The target was chloroplast plastocyanin from Tetradesmus obliquus.

Target sequence: ANVKLGADSGALVFEPATVTIKAGDSVTWTNNAGFPHNIVFDEDAVPAGVNADALSHDDYLNAPGESYTAKFDTAGEYGYFCEPHQGAGMVGKVIVQ

Starting antibody Fv, numbered sequentially along each chain: VH: QVQLVQSGAEVKKPGASVKVSCKAFGYISTKTVVHWVRQAPGQGLEWVGWILPDIGMTKYAQKFQGRVTMTRDTSISTAYMELSRLRSDDTAVYYCARDTLRSQGKQREVWGQGTMVTVSS VL: DIQMTQSPSSVSASVGDRVTIACRASQDVQNSLNWYQQRPGKAPQLLIYAASSLVSGVPSRFSGSGSGTDFTLTINSLQPEDFATYYCQQLLYMPPTFGGGTKLEIK

All structures and binding outcomes were computed, and none was measured.

The first variant was heavy M57->Y/R102->E. Heavy M57, in CDR-H2, had rested against target P36, and heavy R102, in CDR-H3, against target F81. The pair was predicted to be tolerated, and the starting design remained the current lead. The tyrosine reached both target F35 and P36, while the glutamate only grazed target Q86, so a gain may have offset a loss.

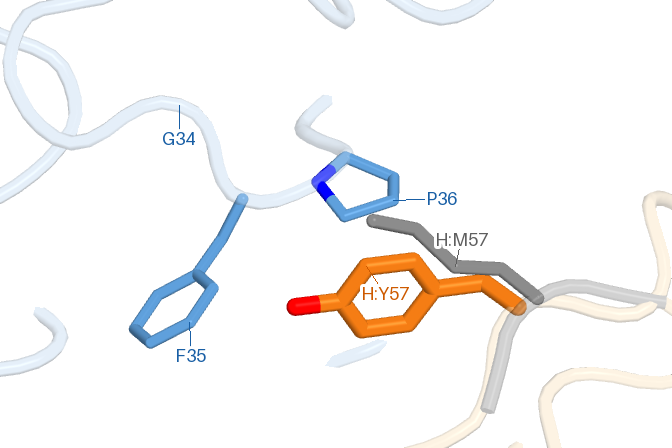
Heavy M57->Y near target G34, F35 and P36, with the old side chain gray, the new one orange and target residues blue. These views use one predicted model apiece and draw its polar contacts as dashes; the text goes by what most predictions agree on, which may be fewer bonds.

Heavy D54->A/R102->I replaced residues touching target Y60 and F81, respectively. Expected affinity was essentially unchanged, and neither mutation was kept. Alanine still met target Y60, suggesting that the carboxylate was dispensable, and isoleucine lay against target Q86, hydrogen-bonding to it through its own backbone.

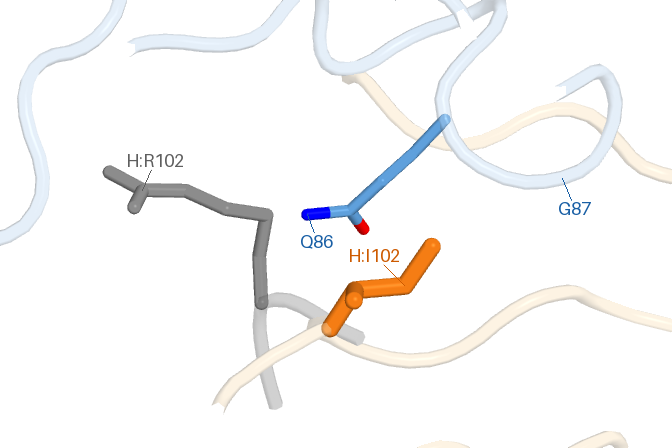
Heavy R102->I near target Q86 and G87, with the old binder overlaid on the new pose.

In heavy K31->F/light L92->F, the original CDR-H1 lysine had contacted target Y60 and E83, while the CDR-L3 leucine had touched target A11 and shared a backbone hydrogen bond with target L12. The variant was a far poorer predicted binder and was discarded. It could not be placed reliably on the target. Removing a positive charge beside target E83 was one plausible cause.

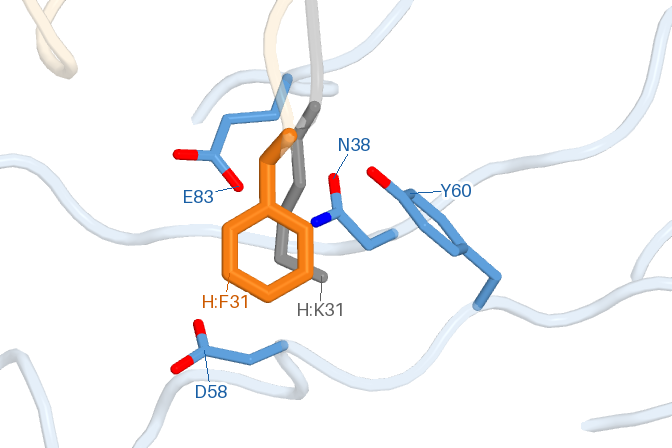
Heavy K31->F near target N38, D58, Y60 and E83.

Heavy K31->W/light L91->Y changed the same lysine along with a leucine that had rested on target A88. This pair was expected to reduce affinity sharply and was also dropped. Again, no dependable binding mode emerged. Both variants hinted that heavy position 31 disfavored large aromatics, although either light-chain mutation could have contributed.

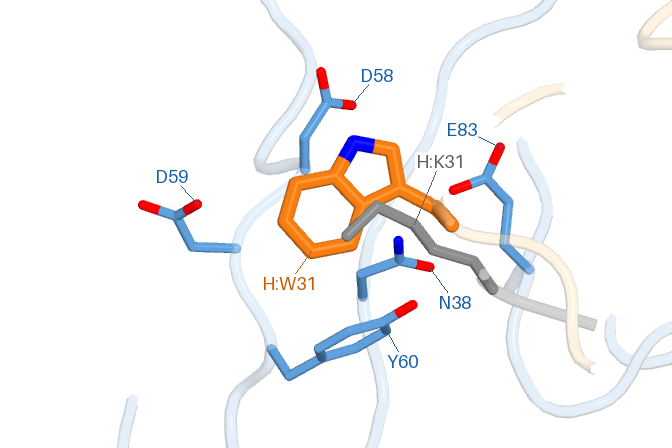
Heavy K31->W near target N38, D58, D59, Y60 and E83.

Heavy Q104->G/K106->V altered CDR-H3 residues that had made no persistent target contact. The variant was about level by the score and was not adopted. Neither replacement engaged the target, which probably explained the indifference.

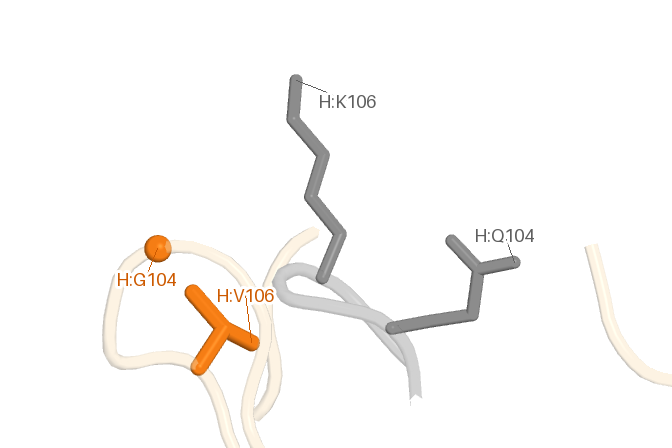
Heavy Q104->G/K106->V, with the old binder overlaid on the new pose and no target residue close enough to draw.

Heavy K106->R/light M94->E paired one of those positions with a CDR-L3 methionine that had touched target L12 and F35. It was expected to be a much stronger binder and became the current lead. The arginine made no lasting contact, and the glutamate retained only target L12. Elsewhere, hydrogen bonds formed from heavy K59 to the target F35 backbone, from the heavy L101 backbone to target Q86, and from heavy S103 to target D42. The benefit may therefore have been indirect, as the mutated residues' own contacts did not explain it.

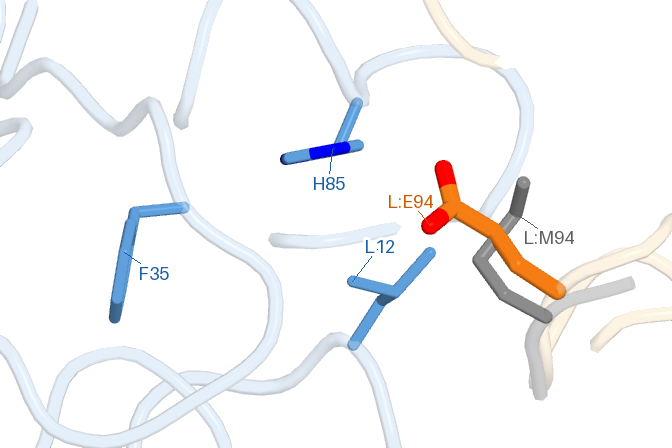
Light M94->E near target L12, F35 and H85.

Next came heavy D54->I/light Y93->H. The aspartate had touched target Y60, and the tyrosine had covered target S9, G10 and A11. The variant was inferior by the score and was set aside. Isoleucine preserved the target Y60 contact, but histidine lost target G10, and the hydrogen bond from heavy L101 to target Q86 disappeared. Despite new contacts elsewhere, the smaller, more polar ring may have covered this target loop less well.

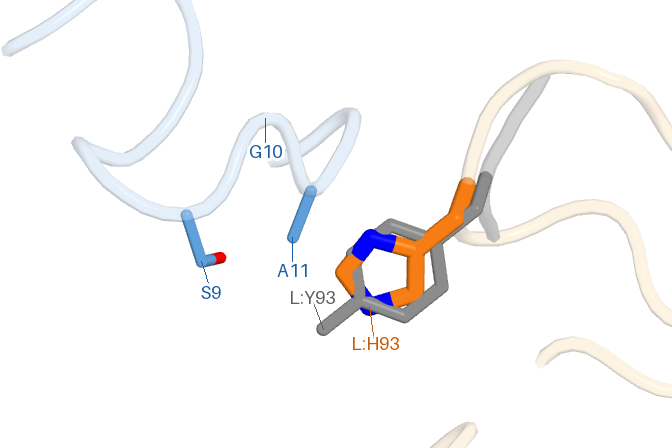
Light Y93->H near target S9, G10 and A11.

Heavy M57->Y/S103->Y replaced the methionine on target P36 and the serine hydrogen-bonded to target D42. It was a slightly better predicted binder, and both mutations were carried forward. Heavy Y57 contacted target P36 and N62, while heavy Y103 lay against target D42 and D44. The broader aromatic surfaces may have just outweighed the loss of the serine's hydrogen bond and another between heavy S29 and target E83.

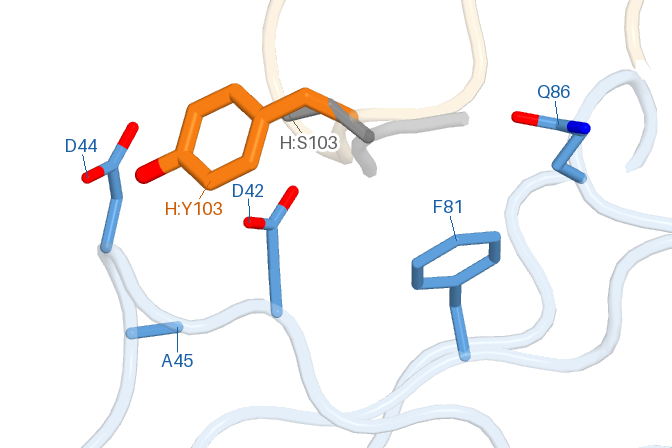
Heavy S103->Y near target D42, D44, A45, F81 and Q86.

In heavy R102->T/Q104->I, the arginine had leaned on target F81 and the glutamine had lacked a regular partner. The mutations were predicted to be tolerated but were not retained. Threonine brushed target Q86, and isoleucine skimmed target D42, Q86 and V91, probably too lightly to matter.

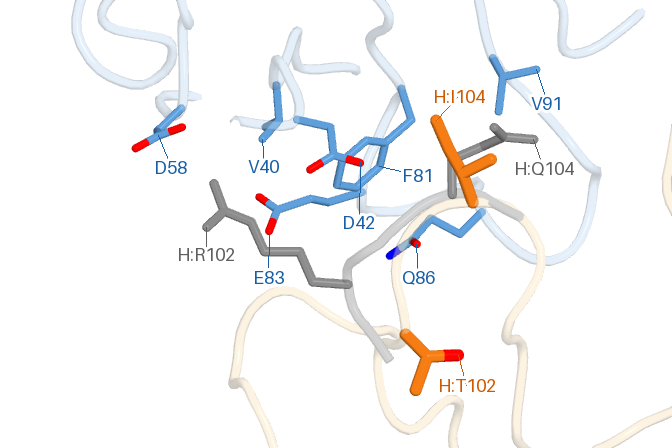
Heavy R102->T/Q104->I near target V40, D42, D58, F81, E83, Q86 and V91.

Heavy R102->I/Y103->R exchanged the same arginine and the tyrosine lying on target D42 and D44. Predicted binding was comparable, so the current lead stood. Isoleucine made marginal contact with target Q86, and the new arginine kept target D42. Heavy L101 settled against target F81 and E83, possibly compensating for its neighbor.

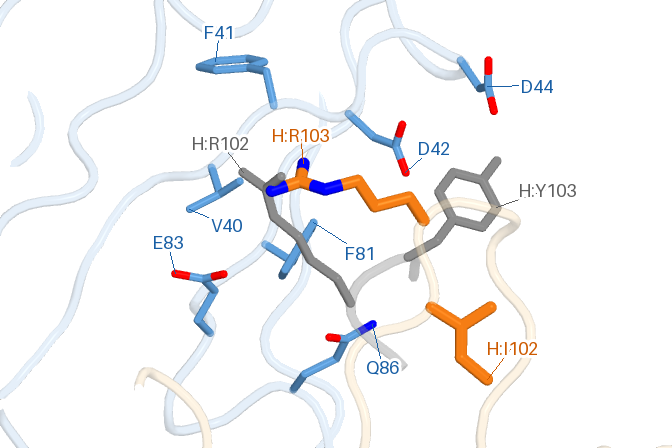
Heavy R102->I/Y103->R near target V40, F41, D42, D44, F81, E83 and Q86.

Heavy R102->N/light L91->V shortened the side chains contacting target F81 and A88, respectively. The variant was roughly equivalent by the score and was not kept. Asparagine scarcely reached target Q86. Valine held the target A88 contact, although light S32 lost its hydrogen bond to that residue's backbone. A smaller aliphatic side chain thus appeared adequate at light position 91.

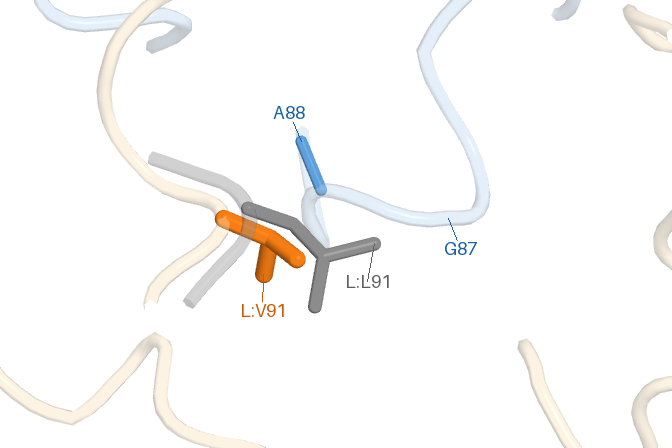
Light L91->V near target G87 and A88.

Heavy L52->M/D54->G changed CDR-H2 residues that had both adjoined target Y60. The pair was predicted to be damaging and was rejected. Methionine touched target Y60 and P84, but glycine made no stable contact. Heavy K31 also left target Y60, forming a salt bridge with target D58, and heavy Y103 left target D42. Glycine may have loosened the loop, though its effect was not isolated.

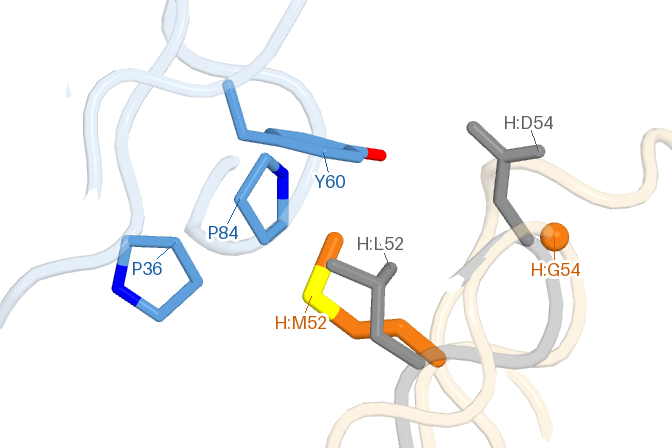
Heavy L52->M/D54->G near target P36, Y60 and P84.

Heavy Y103->S/light E94->M restored two starting residues, removing the tyrosine on target D42 and D44 and the glutamate on target L12. This was expected to be a much weaker binder, and the current lead was retained. Serine regained its hydrogen bond to target D42 and methionine touched target L12, but heavy K59 lost its bond to the target F35 backbone. Since the tyrosine had arrived with only a slight gain and heavy R106 was still present, light E94 seemed the likelier source of the large effect, perhaps by orienting heavy K59.

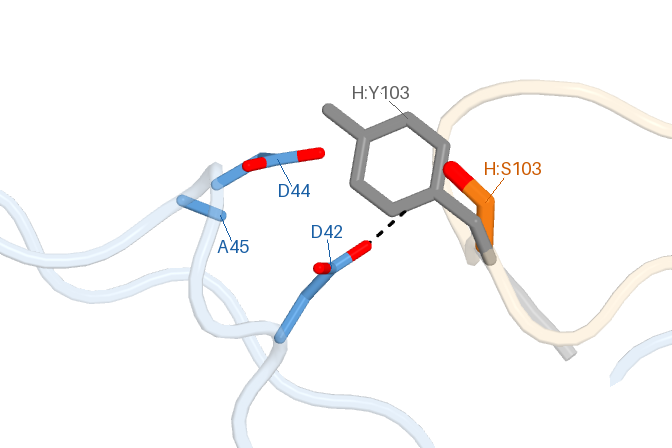
Heavy Y103->S near target D42, D44 and A45.

In heavy V33->F/L52->D, the CDR-H1 valine had touched target P84 and the leucine target Y60. The pair was expected to enhance affinity and gave the new current lead. Phenylalanine spanned target P36, P84 and H85, while aspartate stayed against target Y60. Aromatic faces pack well on proline and histidine rings, which may have outweighed the loss of contacts by heavy D54 and light E94. The heavy K59 hydrogen bond also vanished, so it was apparently not essential.

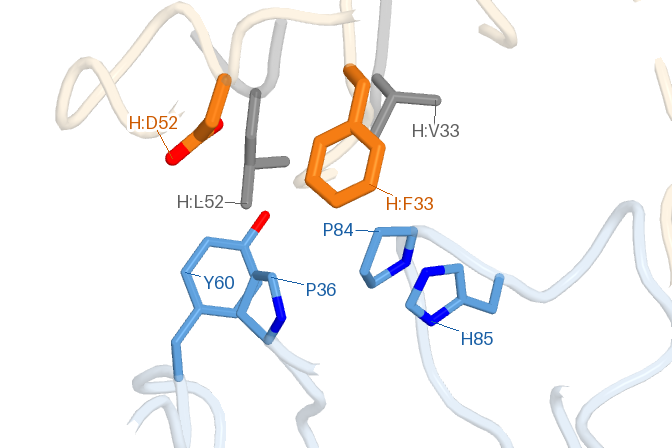
Heavy V33->F/L52->D near target P36, Y60, P84 and H85.

Heavy F33->S/Y103->A removed that phenylalanine and the tyrosine, which now contacted target D42 and hydrogen-bonded through its backbone to target Q86. The variant was slightly inferior by the score and was not adopted. Serine kept only target P84, and alanine grazed target D44. The binder shifted, and new salt bridges from heavy K31 to target D53 and D58 may have cushioned the lost packing.

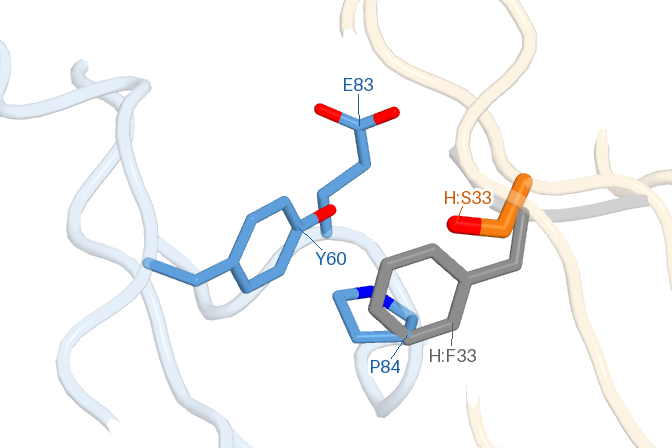
Heavy F33->S near target Y60, E83 and P84, with the old binder overlaid on the new pose.

Heavy F33->A/Y103->S replaced the same rings, one on target P36, P84 and H85 and the other on target D42. It was a poorer predicted binder and was discarded. Alanine retained only target P84, while serine hydrogen-bonded with target D42 and D44 and touched target A45. The binder again moved, taking heavy K31 and I55 off target Y60. The new polar contacts apparently did not replace the aromatic packing.

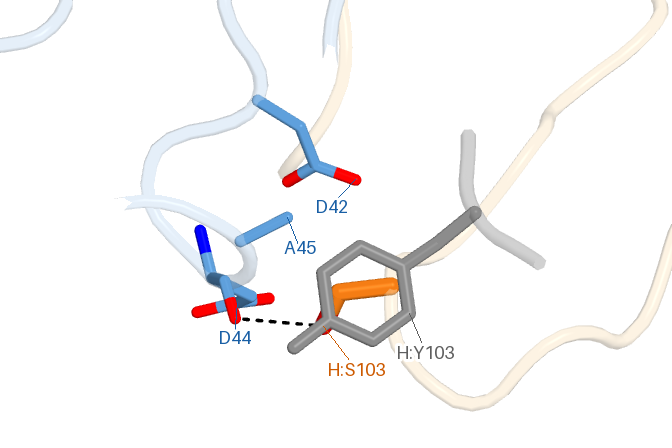
Heavy Y103->S near target D42, D44 and A45, with the old binder overlaid on the new pose.

The best design overall carried heavy V33->F/L52->D/M57->Y/S103->Y/K106->R and light M94->E. It was a far better predicted binder than the starting Fv, and its interface was modelled with confidence.

Final sequence: VH: QVQLVQSGAEVKKPGASVKVSCKAFGYISTKTFVHWVRQAPGQGLEWVGWIDPDIGYTKYAQKFQGRVTMTRDTSISTAYMELSRLRSDDTAVYYCARDTLRYQGRQREVWGQGTMVTVSS VL: DIQMTQSPSSVSASVGDRVTIACRASQDVQNSLNWYQQRPGKAPQLLIYAASSLVSGVPSRFSGSGSGTDFTLTINSLQPEDFATYYCQQLLYEPPTFGGGTKLEIK

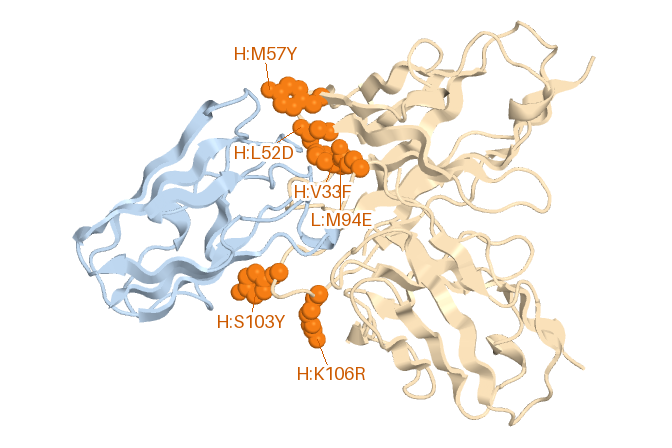
The final complex, with the target pale blue, the binder pale orange and side chains differing from the start shown as orange spheres.

The predictions favored aromatic side chains against this target: heavy F33 on target P36, P84 and H85, heavy Y57 on target P36 with a hydrogen bond to target N62, and heavy Y103 beside target D42, where arginine was also tolerated. Heavy K31, D52 and I55 surrounded target Y60, with the lysine also meeting acidic target E83. On the light chain, the preferred arrangement had an aliphatic residue at position 91 against target A88, light S32 and L92 hydrogen-bonded to the target backbone, and light Y93 across target S9 to A11. Glutamate appeared preferable to methionine at light position 94, although direct contacts did not explain why. Heavy position 102 accepted varied side chains, even though its arginine finally formed a salt bridge with target E83, and heavy position 104 was also permissive.

The predictions argued against large aromatics at heavy position 31 combined with light position 91 or 92, against small residues at both heavy positions 33 and 103, and against heavy L52->M/D54->G and heavy D54->I/light Y93->H. Because every variant changed two residues, preferences at single positions remained inferences.